Side chains at the interface of a minibinder and nuclear transport factor 2

The target is nuclear transport factor 2 from Stramenopiles, a member of a family known for carrying Ran into the nucleus. Its binding site combines one side of a helix with nearby strands and loops, offering a hydrophobic patch bordered by polar and charged groups.

The target sequence is: MSAEQVATAFVQHYYTTFDQNRAGLANLYQDVSTMSWEGTMLTGQQAIVQKLSLLPQVLHEYPTVDVQPSTSPNAILIFVQGKLKIEDNNPIQFTQVFQLVAHQQGAYYIHNDVFRLQYG

The starting binder, a three-helix protein of 64 residues, is: QELTEEEQESQFEELKKILHILVRMEPSRRLLRRMRRRMERVVRGNRRLEREMDELFREVERQQ

All structures and outcomes here come from computation, not from experiment. Each design is made from, and compared with, the best one so far, called the working design. Target residues are always labelled as such, and all others belong to the binder.

The binder carrying L15F is predicted to fall far short of the starting binder. L15, on helix 1, rests against target L54, whereas the phenylalanine variant cannot be placed reliably on the target. Both side chains are hydrophobic, so the larger, rigid ring may be the difficulty. L15 stays.

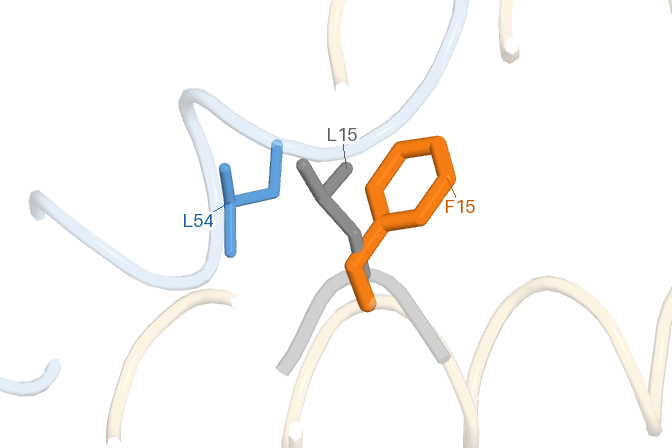
L15F is shown beside target L54, with the old side chain in gray, the new one in orange and the target in blue. The close-ups each come from a single predicted structure, whose polar contacts are dashed; the text follows the consensus of the predictions, so the two can differ.

With E14H, R30A and R38E, the binder is expected to grip the target less well. On helix 1, E14 forms a salt bridge with target K51. On helix 2, R30 grazes target D88 and R38 hydrogen bonds to the backbone of target L54. The variant sits differently, with H14 against target N90, E38 against target Y119 and A30 lacking a steady partner. Lost polar anchors could explain the move, though no single replacement can be blamed. None is kept.

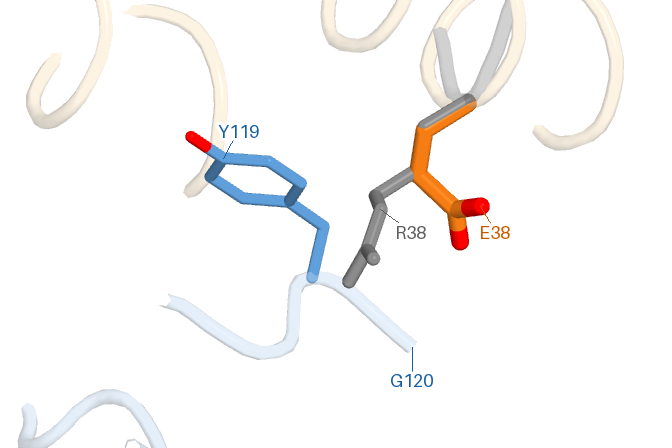
R38E is shown near target Y119 and G120, with the old binder laid onto the new pose.

The modelled interaction between the target and the I18L variant suffers. I18, on helix 1, nestles among target W37, K51, L54 and L55, and leucine retains only target W37 and L55. These side chains are isomers, which suggests that the position of the branch matters in this hollow. I18 is retained.

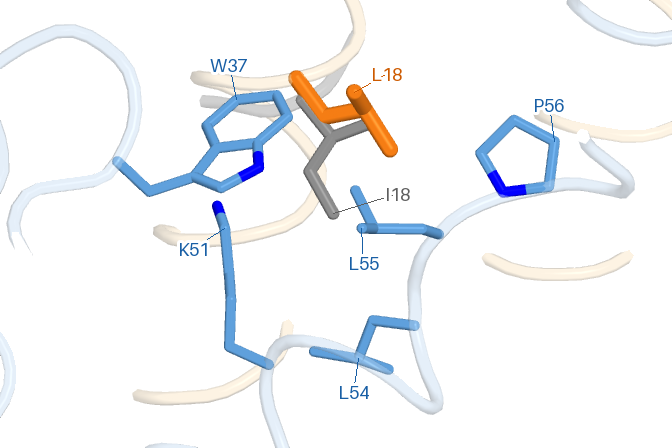
I18L is shown among target W37, K51, L54, L55 and P56.

The design combining I21M, S28Y and L31H is predicted to bind far more weakly than the working design. Originally, I21 on helix 1 meets target W37 and E38, S28 in the following loop hydrogen bonds to target N89, and L31 on helix 2 lies against target P56, I86 and E87. No dependable arrangement emerges for the variant, which is set aside. A bulky ring in the loop or a polar one at a largely hydrophobic contact could each contribute.

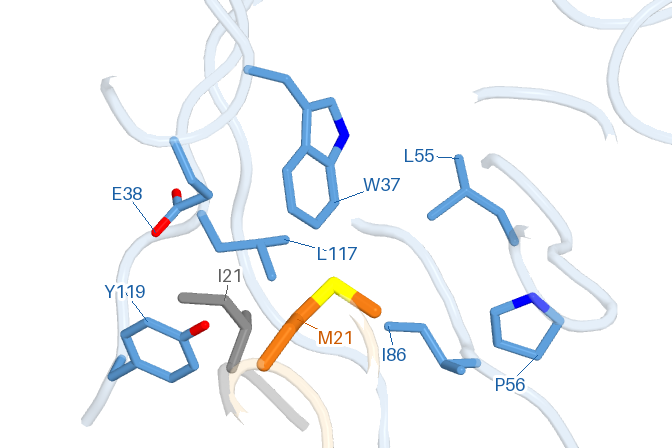
I21M is shown with its target neighbours, including W37, E38 and Y119.

With R24Y, the binder's computed grip is much worse. R24, at the end of helix 1, lies against target Y119, and the tyrosine variant has no trustworthy placement. Arginine can lay its flexible chain and flat, charged tip along an aromatic ring, a fit that the stiffer tyrosine may be unable to copy. R24 stays.

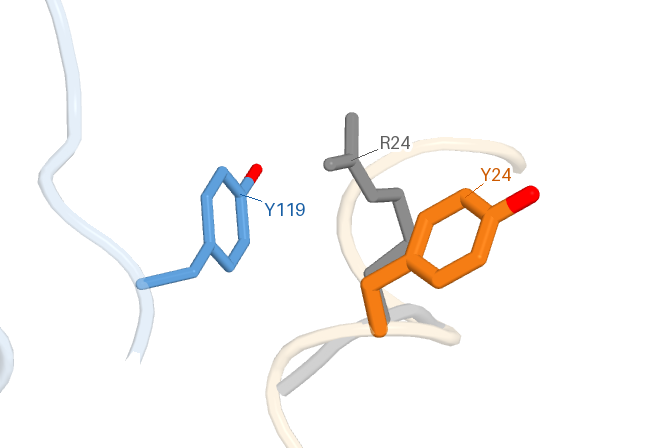
R24Y is shown beside target Y119, with the variant laid onto the earlier pose.

The predicted interaction with the variant bearing Q11N, E14F and P27M suffers greatly. In the working design, Q11 on helix 1 touches target L54, E14 pairs with target K51, and P27 in the loop brushes target N89. The replacements shorten a side chain, remove a charge and probably loosen the loop. The variant's position is too uncertain to tell these effects apart, and it is dropped.

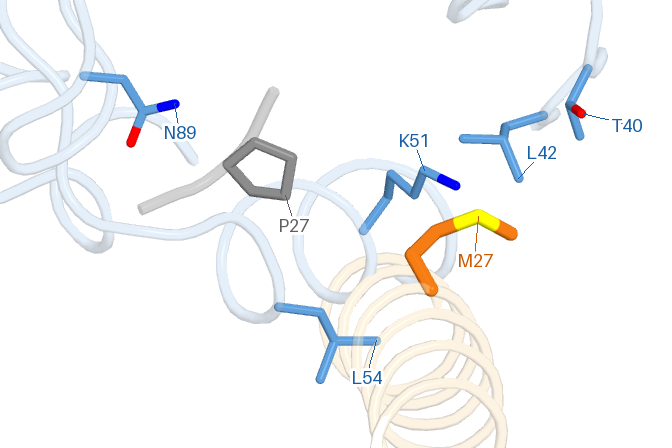
P27M is shown on the earlier pose, with target residues including K51, L54 and N89.

A binder carrying E14L, P27D and R38N is expected to underperform the working design by a wide margin. Its contacts cannot be assigned reliably. Leucine cannot form the salt bridge to target K51, aspartate brings negative charge near the acidic loop around target N89, and asparagine may be too short to reach the backbone of target L54. Any of these could matter, and none is adopted.

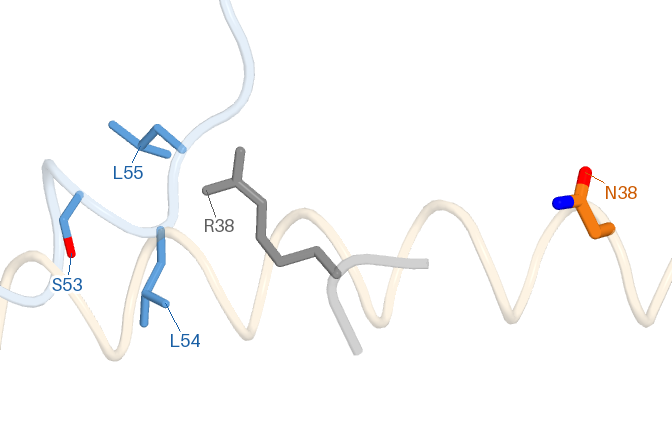
R38N is shown on the earlier pose, near target S53, L54 and L55.

With L15I, E26Y and R30Y, the binder is predicted to hold the target far less well. Before the change, L15 meets target L54, loop residue E26 makes a backbone hydrogen bond to target N89, and R30 lightly touches target D88. Afterwards there is no well-defined complex. A backbone bond needs no particular side chain and the R30 contact is marginal, so the contacts offer no clear cause. The working design stands.

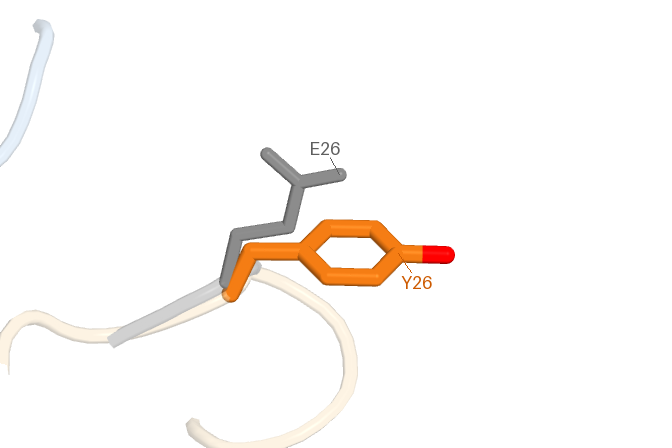
E26Y is shown on the earlier pose, with no target residue close enough to draw.

The computed interaction between the target and the variant with R38N alone suffers. The hydrogen bond from R38 to the backbone of target L54 gives way to one from N38 to target Y119. Evidently the new bond does not compensate. Glutamate here also misses that backbone, suggesting that the contact needs a long hydrogen bond donor. R38 is kept.

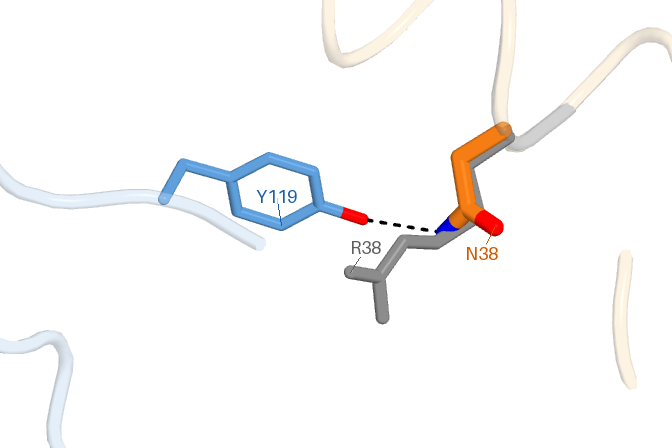
R38N is shown near target Y119, with the old binder laid onto the new pose.

The design carrying Q11N, M25Q and M35L falls far below the working design in predicted binding. Q11 normally touches target L54, M25 at the tip of helix 1 lies against target I86 and I92, and M35 on helix 2 skims target P56. The variant finds no convincing position and is discarded. A polar amide may be unwelcome beside the target's isoleucines, but Q11N also appears in an earlier design that fares as poorly, so the cause remains open.

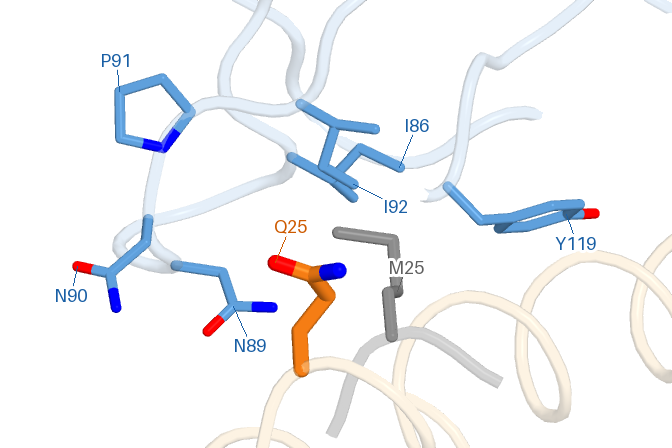
M25Q is shown with target residues including I86, N89, I92 and Y119.

With Q11D, E14P and P27I, the modelled grip weakens. D11 and P14 have no steady partners, giving up target L54 and K51, while I27 grazes target E38 and L117. The binder shifts, bringing I18 against target N89 and I92, and M25 against target L55. Proline may distort helix 1 as well as removing the salt bridge, although its effect is not isolated. These replacements are left behind.

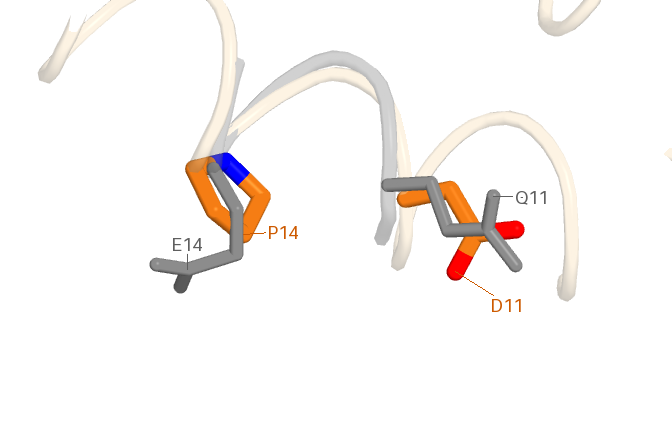
E14P and Q11D are shown with the old binder laid onto the new pose and no target residue close enough to draw.

The predicted interaction between the target and the M25A variant is essentially unaffected. Alanine gives up methionine's contacts with target I86 and I92 but touches target Y119, and I21 gains a backbone hydrogen bond to that same tyrosine. The gains plausibly offset the losses, so a large side chain is not indispensable here. With no clear advantage to alanine, M25 stays.

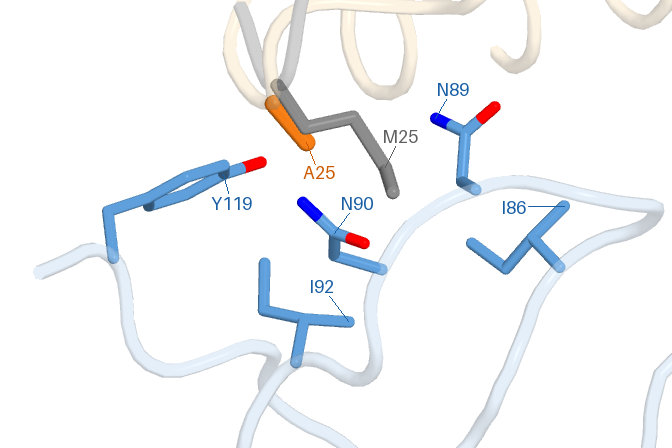
M25A is shown with target residues including I86, I92 and Y119.

The binder carrying S28T is predicted to outperform the working design. S28 hydrogen bonds to target N89 through both side chain and backbone. Threonine preserves these bonds, adds one to target D88 and nestles against both residues, while S10 on helix 1 gains a hydrogen bond to target Q50. Keeping the hydroxyl while adding a methyl group appears to suit this polar loop. This becomes the working design.

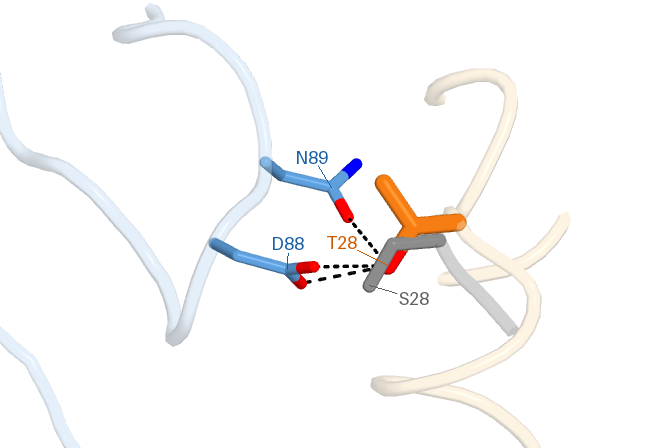
S28T is shown beside target D88 and N89.

With I21A, T28S and M53A, the binder is expected to grip the target far better. A21 keeps isoleucine's contact with target W37, loses target E38 and makes a backbone hydrogen bond to target Y119. The restored S28 fits less snugly than threonine but still hydrogen bonds to target D88 and N89. Position 53, on helix 3, has no steady target contact before or after.

Elsewhere, M25 reaches target Y119, R38 regains its bond to the backbone of target L54, E14 leans on target K51 instead of target L54, and E26 loses its backbone bond to target N89. A smaller residue at position 21 may let helix 1 settle closer, but no design separates I21A from M53A. All three replacements are carried forward.

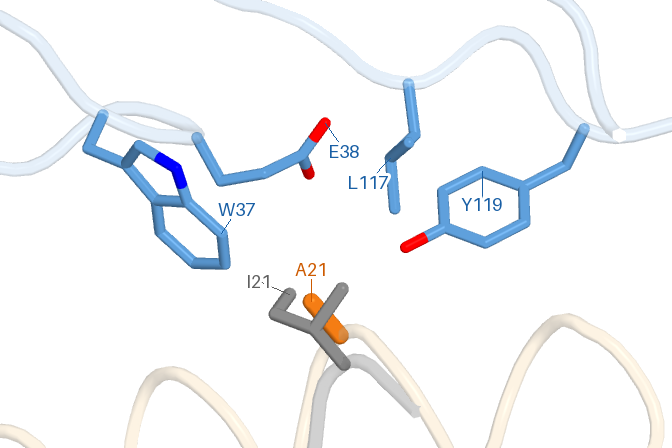
I21A is shown among target W37, E38, L117 and Y119.

The modelled interaction with the E14K variant of this new working design suffers severely. E14 lies along target K51 and forms a salt bridge with it, whereas K14 has no lasting contact and the binder sits differently. Turning an attraction into a repulsion between lysines is the likely cause, and it agrees with the poor results of every earlier design that removes this glutamate. E14 remains.

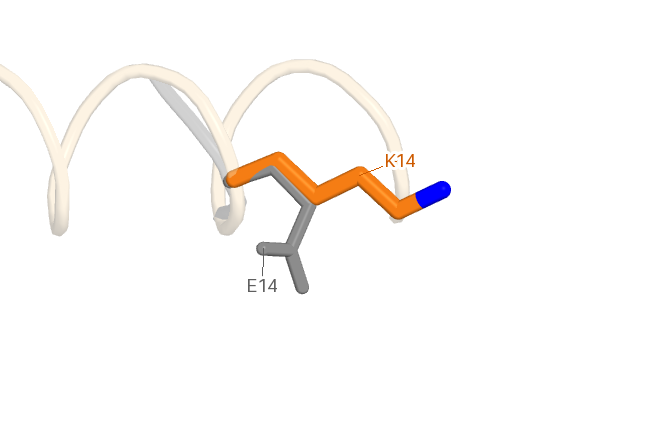
E14K is shown with the old binder laid onto the new pose and no target residue close enough to draw.

The binder carrying M25I is predicted to bind less well than the working design. M25 now spans target I86, N89, I92 and Y119. Isoleucine keeps only target I92 and Y119, and the return of E26's backbone bond to target N89 does not make up the difference. Since alanine is tolerated in the starting binder, lost reach may not be the whole explanation. Branching near the backbone may fit poorly, or methionine may matter more alongside A21. M25 is retained.

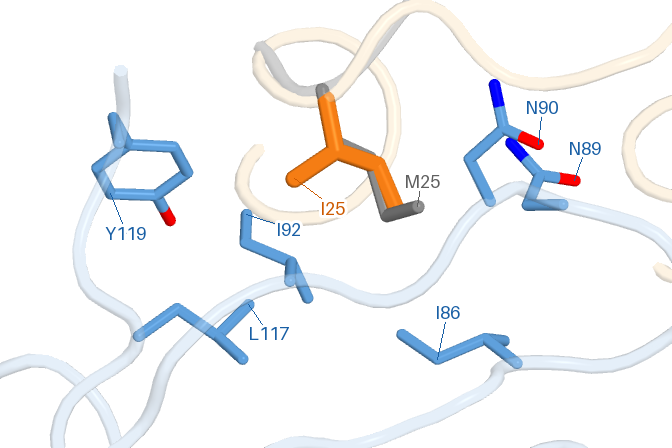
M25I is shown with target residues including I86, N89, I92 and Y119.

The best design overall is the one made with I21A, T28S and M53A. Because position 28 returns to serine, it differs from the start only by I21A and M53A. It is predicted to bind far better than the start, and its interface is modelled with confidence.

Its sequence is: QELTEEEQESQFEELKKILHALVRMEPSRRLLRRMRRRMERVVRGNRRLEREADELFREVERQQ

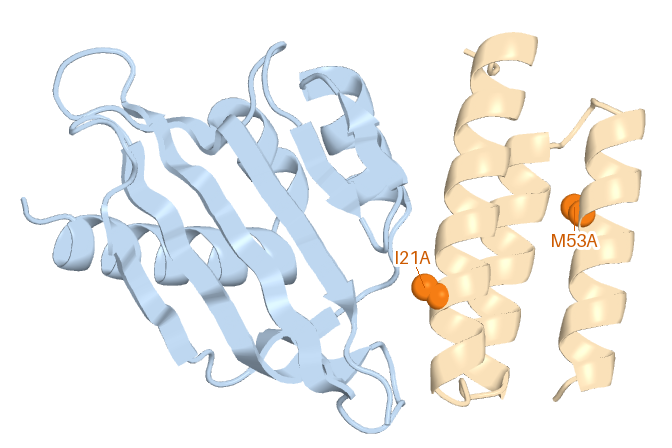
The whole final complex is shown with the target in pale blue, the binder in pale orange and the side chains that differ from the start as orange spheres.

For this target, the predictions favor a closely fitted hydrophobic centre. Isoleucine at binder position 18 sits among target W37, K51, L54 and L55, leucine at 15 covers target L54, and L22, L31 and M35 gather around target P56. Near target Y119, the favored combination is a small alanine at 21, arginine at 24 and flexible methionine at 25, with the caveat that A21 is only seen together with A53.

Around that centre, they favor glutamate at 14 for target K51, a long arginine at 38 for the backbone of target L54 and L55, and a small hydroxyl-bearing residue at 28 for target D88 and N89. R34 adds a salt bridge to target E87, though no design tests it. The replacements predicted to harm binding on their own, and so the clearest to avoid, are aromatic rings at 15 or 24, a positive charge at 14, leucine at 18, isoleucine at 25 and the shorter asparagine at 38.